# A nanobody at the surface of SdhE

Picture a surface where helices offer leucine, isoleucine and methionine side chains, bordered by a loop with an acidic residue and a short tail ending in arginine and proline. This is the patch our nanobody covers on its target, the FAD assembly factor SdhE from Alphaproteobacteria.

Here is the target: MSSLKETPEARRKRLLWRASHRGMREMDLLLGGFARTHLDRLTGSELDELEAIIGLPDRELMGWILGDHPVPQLQATATLKALLSFRP

And here is the starting nanobody: QVQLVESGGGLVQAGGSLRLSCAASGYTSSIIWMGWFRQAPGKEREGVAAMYWSSDLALYADSVKGRFTISRDKGKNTVYLQMDSLKPEDTATYYCAARVPLPSGGWKMQWGQGTQVTVSS

Computed backbone of the complex, before any changes:
Amino acid sequence: MSSLKETPEARRKRLLWRASHRGMREMDLLLGGFARTHLDRLTGSELDELEAIIGLPDRELMGWILGDHPVPQLQATATLKALLSFRP
Amino acid sequence: QVQLVESGGGLVQAGGSLRLSCAASGYTSSIIWMGWFRQAPGKEREGVAAMYWSSDLALYADSVKGRFTISRDKGKNTVYLQMDSLKPEDTATYYCAARVPLPSGGWKMQWGQGTQVTVSS
């Protein structure tokens, strides 16, 4: 059986699962809710941005959500800004 | 514009409790979350707790989780911070804050004037 390239549909399901199963209830609700609301509308580059956000430690994300630290310019993507303005 | 007025600070012995209040007025329907920050002398301001306006989802800093509770009055634009099991390390000026969206697609923070909490050992 050959290794298969991930389809866009499989990628979206994987990202939703990762966003919703972080082991911290608050982040599951916030990031999972954001993903459920937006995933179907996101394109390739926006999905890359979301995947990068999902890959960050919860402590980093919480620091930006609570406003403890400014978002570094290299990480201040449109997707992250949308997350930080999201109303769960 | 949103205006924030906080109250409830004071002096308390370690192990004691205080309840802070913050009333929001003005154009409050746009608030993303309301919450609390604190700043002790010589330290950077840090987030303490936030409550999302649309869903009542609450977020806490690790240092206060389990001891502090953020809540809101369902009939008013008011959030509360119940602070239990207070420690001297909780001594700080506490600021009410609101995250408010900008027309340009970002956000800004709206701040209260601060209320002092002092926890004596």

However believable they look, all the structures and binding effects here are computed, not measured. Numbering runs sequentially along each chain, with no antibody scheme. In each round, a script edits the running best nanobody, and we compare the variant with that parent.

At the outset, the binder's CDR1 lies along the target's tail, with Ser30 making a backbone hydrogen bond to target Arg87 and Ile32 resting on target Ser85. In CDR2, Tyr52, Leu57 and Leu59 cover the helical patch, while Ser54 and Ser55 hydrogen-bond to the backbone of target Pro88. From CDR3, Arg99 bonds to the backbone of target Trp64, Ile65 and Leu84. The framework joins in, with Phe37 against target Leu66 and Gly67.

## The target's tail and exposed backbone

Round 1 makes Ser30→Lys and Ile32→Val in CDR1, with Gly106→Lys in CDR3. Computed binding goes down sharply, and the nanobody has no reliable placement. In the parent, these positions sit by target Ser85 and Arg87. Lysines may be unwelcome near that arginine, and valine offers less packing surface, but without a trustworthy complex both ideas remain guesses.

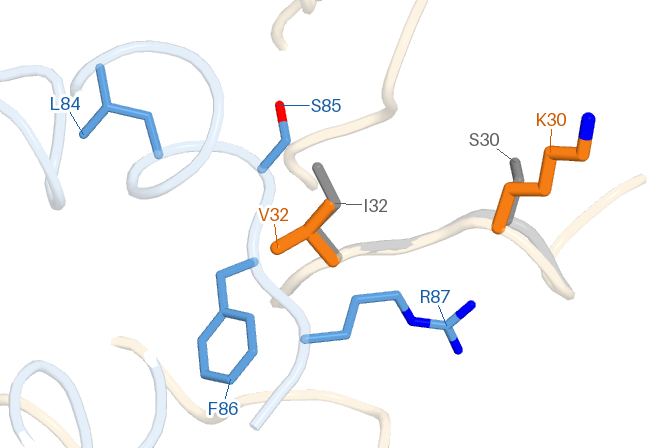
Binder edits Ile32→Val and Ser30→Lys appear with old side chains in gray, new ones in orange, and target residues Leu84 to Arg87 in blue. Each close-up shows one of several predicted models, with close polar atoms joined by dashes; a bond that most other predictions lack is treated as absent in the text.

Round 2 spans the three loops with Ile31→Lys, Tyr52→Thr, Ser55→Thr and Arg99→Glu. Predicted affinity falls a long way, and no convincing complex emerges. Threonine cannot match the ring that covers target Leu30 and Pro88. Glutamate, meanwhile, cannot donate hydrogen bonds to backbone carbonyls as arginine does, so either loss could matter.

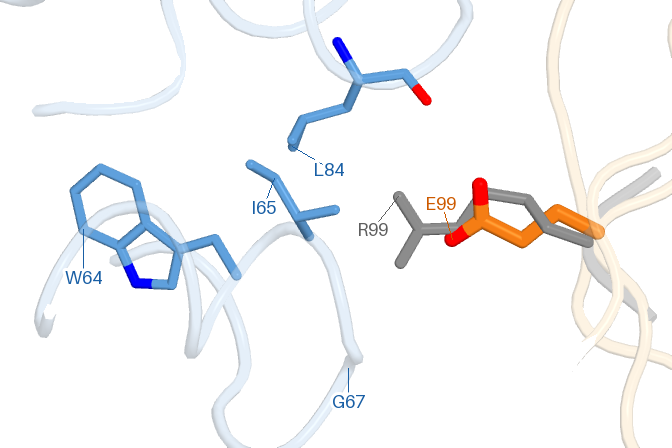
Binder Arg99→Glu is laid onto the earlier pose beside target Trp64, Ile65 and Leu84.

With Ile31→Thr, Ile32→Gln and Arg99→Ser in round 3, computed binding goes far down, leaving the docking uncertain. The binder's Ile31 only grazes target Arg87, so the other edits are likelier suspects. Glutamine makes a packing position polar, and serine is probably too short to reach the target backbone that arginine holds.

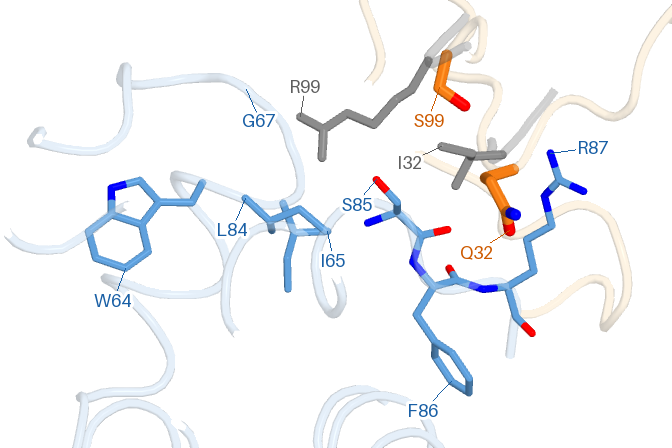
Binder Ile32→Gln and Arg99→Ser are overlaid on the earlier pose near target Ile65, Leu84 and Ser85.

## The helical patch and its rim

Round 4 combines Ser30→Thr with the CDR2 edits Tyr52→Phe, Ser54→Ile and Leu57→Val. Predicted affinity falls steeply, with no dependable structure to inspect. Isoleucine lacks the hydroxyl that serine offers target Pro88, and valine shortens a side chain lying across target Glu26, Leu29, Leu30 and Pro88. Several modest losses may be adding up.

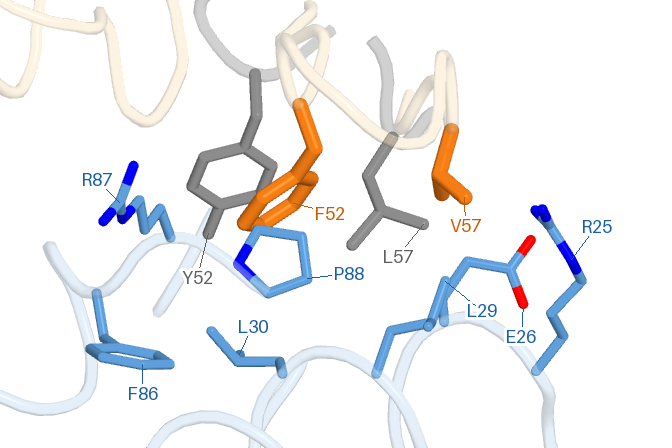
Binder Tyr52→Phe and Leu57→Val are shown with target Glu26, Leu29, Leu30 and Pro88.

In round 5 we have Ile32→Phe, Leu57→Tyr, Arg99→Leu and Gly106→Ile, and computed binding goes down heavily. The binder finds no settled position. The new rings may crowd target Ser85 and the helix around target Leu29, while leucine at binder position 99 gives up side-chain hydrogen bonding altogether.

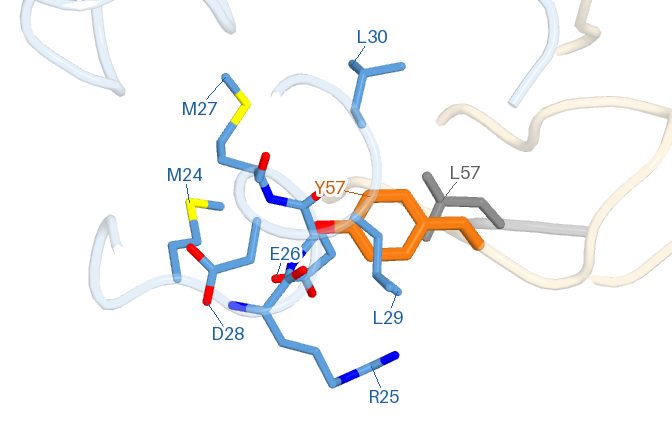
Binder Leu57→Tyr is superimposed on the earlier pose beside target Met24 to Leu30.

Round 6 brings Ile32→Tyr, Arg99→Ile and Pro101→Gln. The fall in predicted affinity is large, and the placement is unreliable. Pro101 in CDR3 only brushes target Arg87, so it has little contact to lose. As in the previous round, a ring at binder position 32 accompanies a nonpolar residue at 99, and we cannot separate their effects.

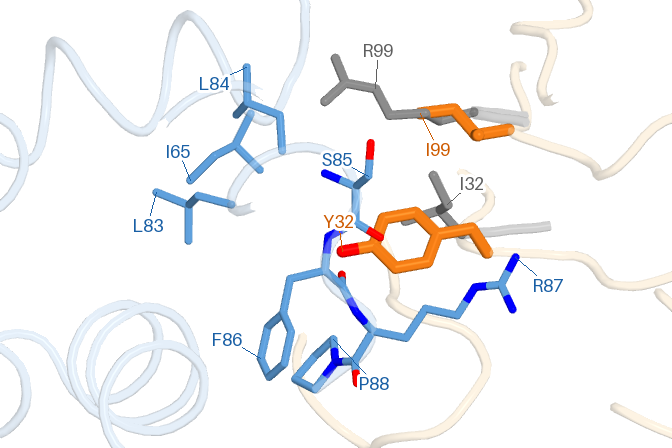
Binder Ile32→Tyr and Arg99→Ile are placed on the earlier pose with target Ile65 and Leu83 to Pro88.

Next, round 7 makes Ser30→Gly, Ser54→Thr, Leu59→Ser and Gly105→Arg. Computed binding goes down by a wide margin, without a credible pose. The binder's Leu59 normally nestles against target Glu26, Met62 and Ile65, and a small, polar serine would plausibly leave that largely greasy spot uncovered. Gly105 in CDR3 has no lasting contact to guide our interpretation.

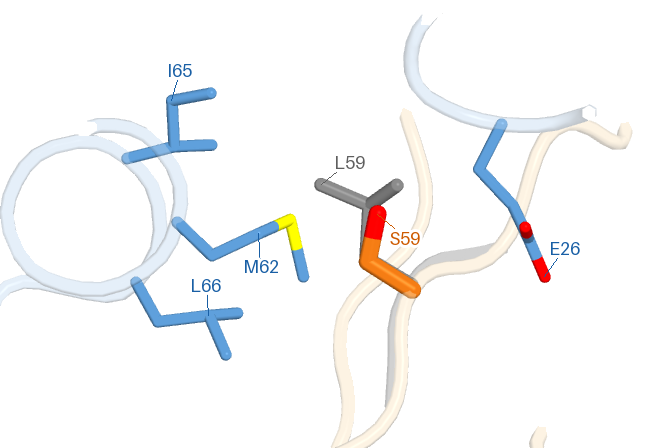
Binder Leu59→Ser is laid onto the earlier pose among target Glu26, Met62, Ile65 and Leu66.

For round 8, the edits are Ile32→Gly, Tyr52→Trp and Leu57→Val, and predicted affinity falls sharply. With no clear new arrangement, we reason from the old one. Glycine removes the side chain resting on target Ser85, while a larger ring and a shorter neighbor reshape the face that CDR2 presents to target Leu30 and Pro88.

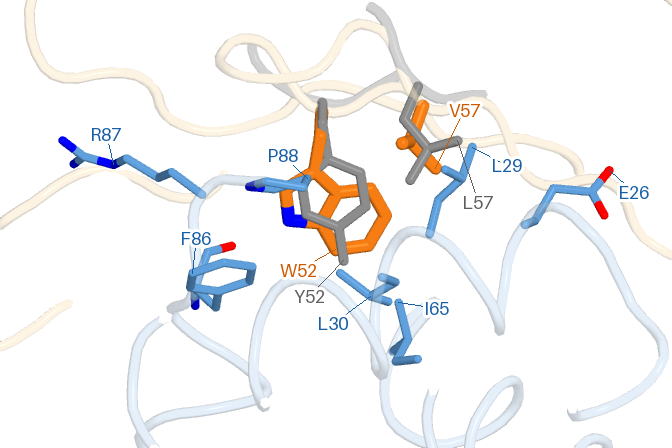
Binder Tyr52→Trp and Leu57→Val are overlaid on the earlier pose near target Leu29, Leu30, Ile65 and Pro88.

Ile31→Lys, Ile32→Thr and Ser54→Phe make up round 9, where computed binding goes down severely and the complex is left unresolved. All these positions face the target's tail. Positive charge near target Arg87, poorer packing on target Ser85 or a missing hydrogen bond to target Pro88 could each contribute.

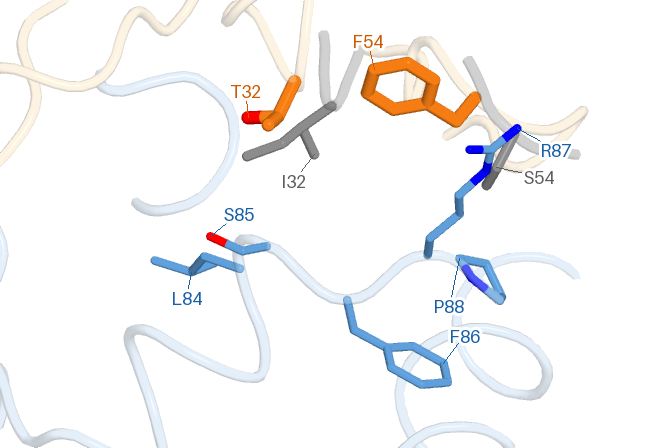
Binder Ile32→Thr and Ser54→Phe appear beside target Leu84 to Pro88.

Round 10, still working from the starting design, makes Ser29→Asp, Leu57→Ile and Arg99→Lys. Predicted affinity rises, and all three edits enter the running best. In CDR1, Asp29 turns a glancing contact with target Arg87 into a backbone hydrogen bond, and Ile32 now leans on that arginine too. The binder's Ile57 keeps target Glu26, Leu29 and Pro88 but lets go of target Leu30.

Lys99 retains only the bond to the backbone of target Leu84, and framework Lys65 loses its salt bridge to target Glu26. A better fit along the tail may outweigh these losses, though no single edit can claim the gain.

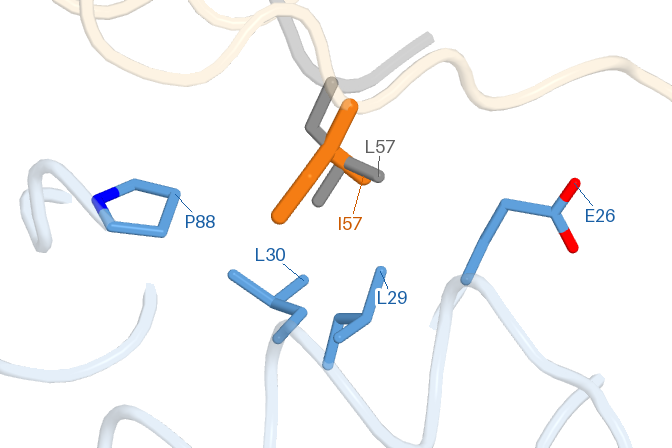
Binder Leu57→Ile is shown with target Glu26, Leu29, Leu30 and Pro88.

## CDR3 and the neighboring loops

Round 11 introduces Ser30→Gln, Ile32→Thr and Lys99→Met. Computed binding goes down, and the nanobody docks differently. Its residue 32 leaves target Ser85 and Arg87 to touch target Pro57 and hydrogen-bond to target Glu60. Binder Met99 lies on target Pro72, and binder Gln30 has no stable partner. Methionine cannot reproduce lysine's bond to target Leu84, which may help explain the move.

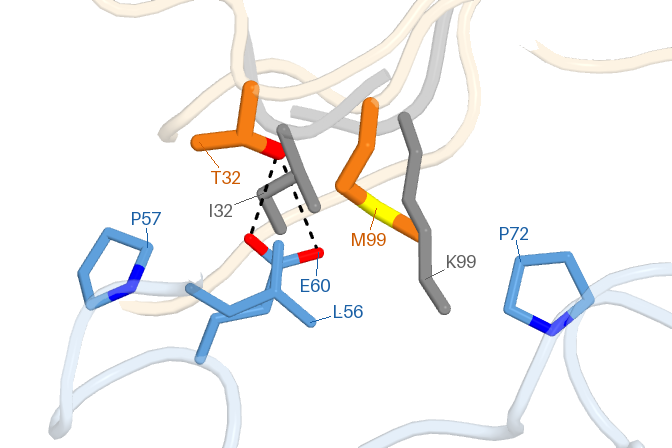
Binder Ile32→Thr and Lys99→Met appear near target Pro57, Glu60 and Pro72, with the old binder laid onto the new pose.

After Trp33→Met, Tyr52→Ile, Leu59→Val and Lys99→Ile in round 12, predicted affinity falls drastically, and no placement can be trusted. CDR1 and CDR2 each lose an aromatic ring, the side chain over target Met62 and Ile65 gets shorter, and CDR3 loses its donor to target Leu84. Packing and hydrogen bonding probably suffer together.

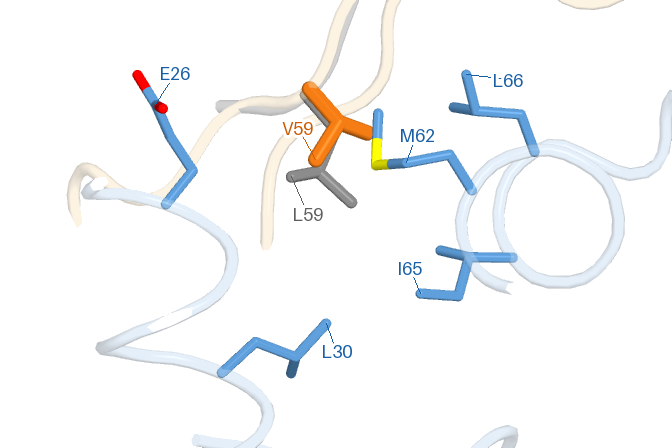
Binder Leu59→Val is superimposed on the earlier pose with target Glu26, Met62 and Ile65.

Round 13 takes Ser54→Glu together with Lys99→Arg, Val100→Ile and Trp107→Ser in CDR3. Here computed binding goes down. Binder Glu54 trades a hydrogen bond to target Pro88 for a salt bridge with target Arg87, and binder Arg99 bonds to the backbone of target Ile65 instead of Leu84. Ile100 stays clear of the target.

Where tryptophan covers target Leu84 and Ser85, serine hardly reaches them, and the binder's Leu59 also slips off target Glu26 and Ile65. The lost packing may cost more than the salt bridge supplies.

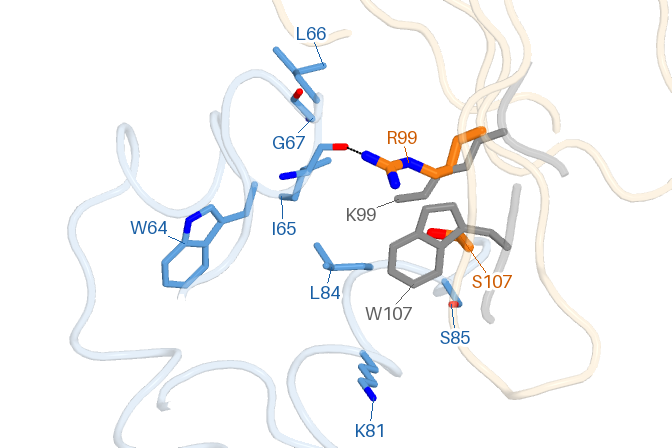
Binder Lys99→Arg and Trp107→Ser are drawn with target Ile65, Leu84 and Ser85.

In round 14, Ser30→Tyr, Ile32→Trp and Leu59→Trp arrive together, and predicted affinity falls greatly. No well-defined complex results. The binder's Ile32 already fits against target Ser85 and Arg87, as its Leu59 does against the helices, so there may be too little room for tryptophans.

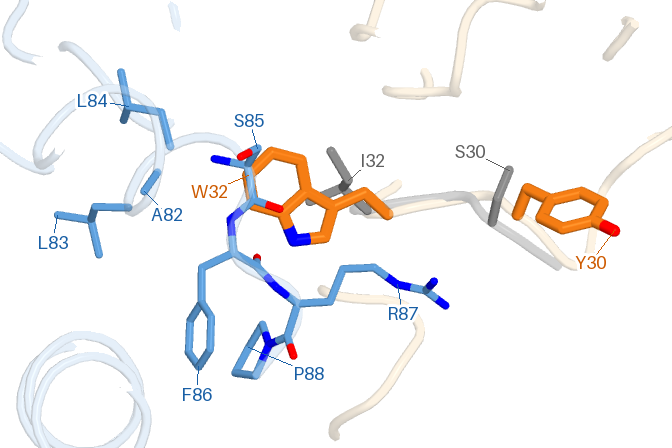
Binder Ile32→Trp and Ser30→Tyr are placed on the earlier pose beside target Ala82 to Pro88.

Round 15 makes Asp56→Gly in CDR2, with Val100→Ile and Pro101→Leu in CDR3. Computed binding goes up, and this variant becomes the running best. Unlike the proline, binder Leu101 rests against target Arg87, a reminder that arginine offers a hydrocarbon stem as well as a charge. Binder positions 56 and 100 make no persistent contact before or after, though they could influence loop shape. The gain comes even as binder Ser54 loses its bond to target Pro88 and binder Leu59 leaves target Glu26.

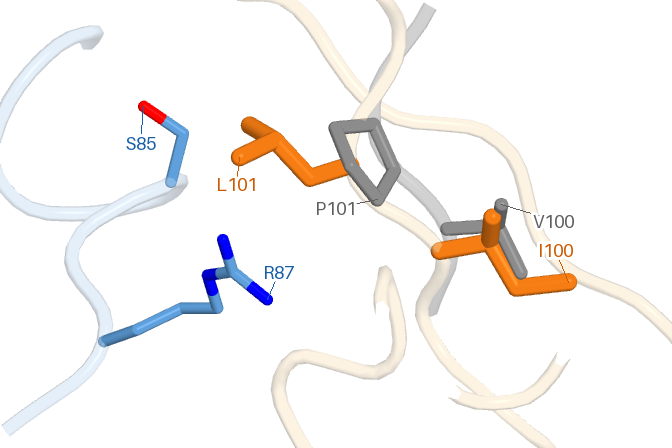
Binder Pro101→Leu and Val100→Ile appear with target Ser85 and Arg87.

## Around target Arg87 and Pro88

With Asp29→Lys, Ser55→Asp, Leu59→Ile and Gly105→Ala in round 16, predicted affinity falls steeply, and the nanobody relocates. Its positions 29 and 105 lose their backbone hydrogen bonds to target Arg87 and Ser85. Binder Lys29 now pairs with target Glu60, and binder residue 59 exchanges target Ile65 for target Leu4. Binder Asp55 leaves target Pro88 and forms a salt bridge with target Arg14, but sits close to the like-charged target Glu51. The altered charges may encourage this less favorable arrangement.

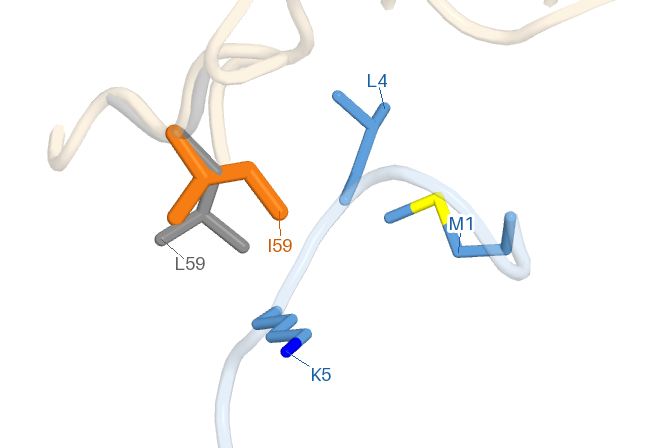
Binder Leu59→Ile is shown by target Met1, Leu4 and Lys5, with the old binder laid onto the new pose.

Round 17 changes CDR2 through Ala50→Pro, Ser54→Arg and Ser55→Leu, and adds Gly105→Gln. Computed binding goes a long way down, with the docking in doubt. Proline may distort the binder strand beside target Leu66, and the new arginine may repel target Arg87. Replacing the flexible glycine could also disturb its backbone bond to target Ser85.

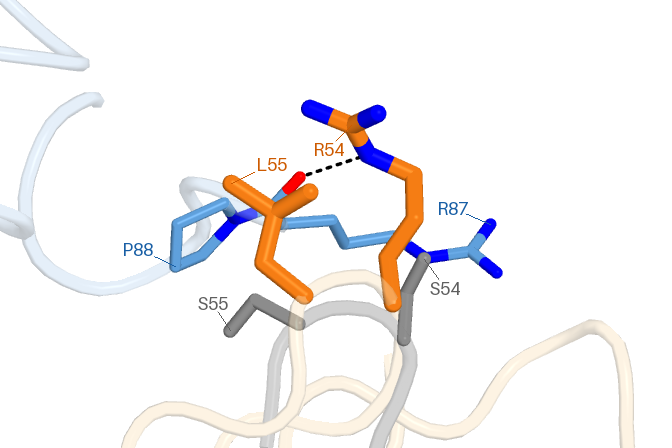
Binder Ser55→Leu and Ser54→Arg are drawn beside target Arg87 and Pro88.

Round 18 brings Ser30→Pro, Met34→Leu, Ser54→Asp and Ser104→Asp. Predicted affinity rises, so the running best takes on all four. Binder Pro30 turns a faint touch on target Arg87 into packing, while binder Asp54, replacing a serine that only skims target Pro88, forms a salt bridge with the same arginine. Matching both its stem and its charge is a plausible source of the gain.

Leu34 in CDR1 and Asp104 in CDR3 have no regular target partner. Elsewhere, framework Phe37 gains contact with target Gly67 and Asp68, and framework Arg45 pairs with that aspartate. In exchange, binder Asp29 and Gly47 lose backbone bonds to target Arg87 and Asp68 respectively, and binder Trp33 comes off target Leu66.

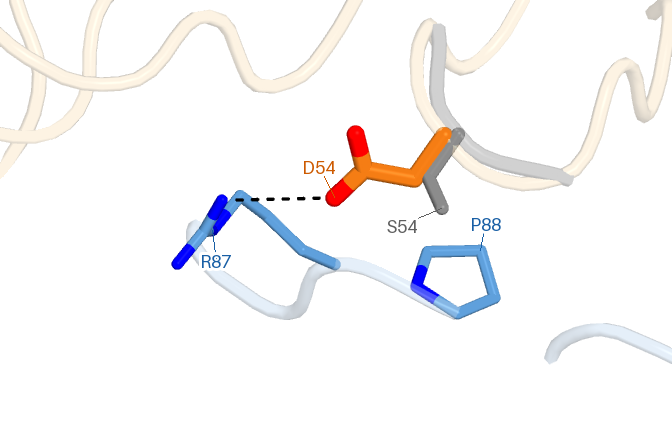
Binder Ser54→Asp appears with target Arg87 and Pro88.

Round 19 makes Ile32→Leu, Ser55→Arg, Leu101→Val and Gly106→Thr, and computed binding goes down. The edited positions explain little: binder Leu32 still meets target Ser85 and Arg87, binder Arg55 still meets target Pro88, and the CDR3 edits shed only marginal contacts. The cost may be indirect, since binder Trp33 and Lys99 lose their hydrogen bonds to the backbone of target Ile65 and Leu84.

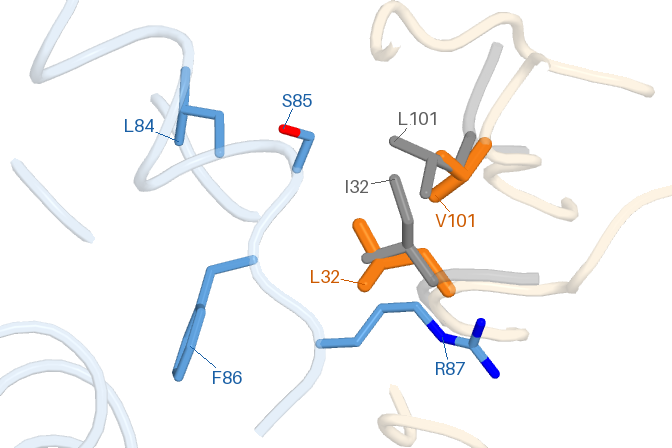
Binder Ile32→Leu and Leu101→Val are shown with target Leu84 to Arg87.

## The whole interface

The best design overall comes from round 18, with predicted affinity far above the start. It carries Ser29→Asp, Leu57→Ile and Arg99→Lys from round 10, then Asp56→Gly, Val100→Ile and Pro101→Leu from round 15, and finally Ser30→Pro, Met34→Leu, Ser54→Asp and Ser104→Asp.

Here is its sequence: QVQLVESGGGLVQAGGSLRLSCAASGYTDPIIWLGWFRQAPGKEREGVAAMYWDSGIALYADSVKGRFTISRDKGKNTVYLQMDSLKPEDTATYYCAAKILLPDGGWKMQWGQGTQVTVSS

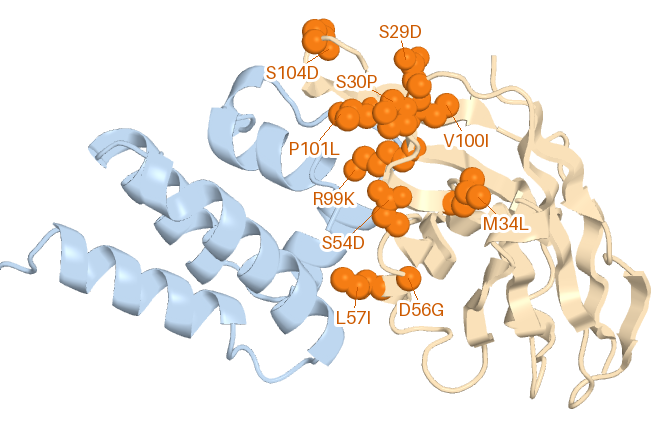
The final complex shows the target in pale blue and the binder in pale orange, with side chains that differ from the start as orange spheres.

So what does this surface want from a binder? Around target Arg87, the predictions favor compact nonpolar side chains, the binder's Pro30 and Ile32, together with an acid at position 54, although a salt bridge there does not guarantee a gain. Over the helices, they favor the binder's aromatic Tyr52 and its medium-sized aliphatic Ile57 and Leu59. For the target's exposed backbone, they favor hydrogen-bond partners: binder Trp33, a long, positively charged donor such as lysine at 99, and the backbone of Gly105.

The final model also surrounds target Asp68 with the binder's Phe37, Trp107, Met109 and Trp111, while framework Arg45 supplies the opposite charge. Framework Asp62 likewise pairs with target Arg59, and binder Trp107 extends across target His69, Pro70 and Leu84.

The predictions disfavor designs that add positive charge beside the target's tail, put bulky rings at binder positions 32, 57 or 59, shrink binder Leu59 or Trp107, or place a short, acidic or nonpolar residue at 99. Because the edits always come in groups, these are patterns across designs, and the share belonging to each residue remains an inference.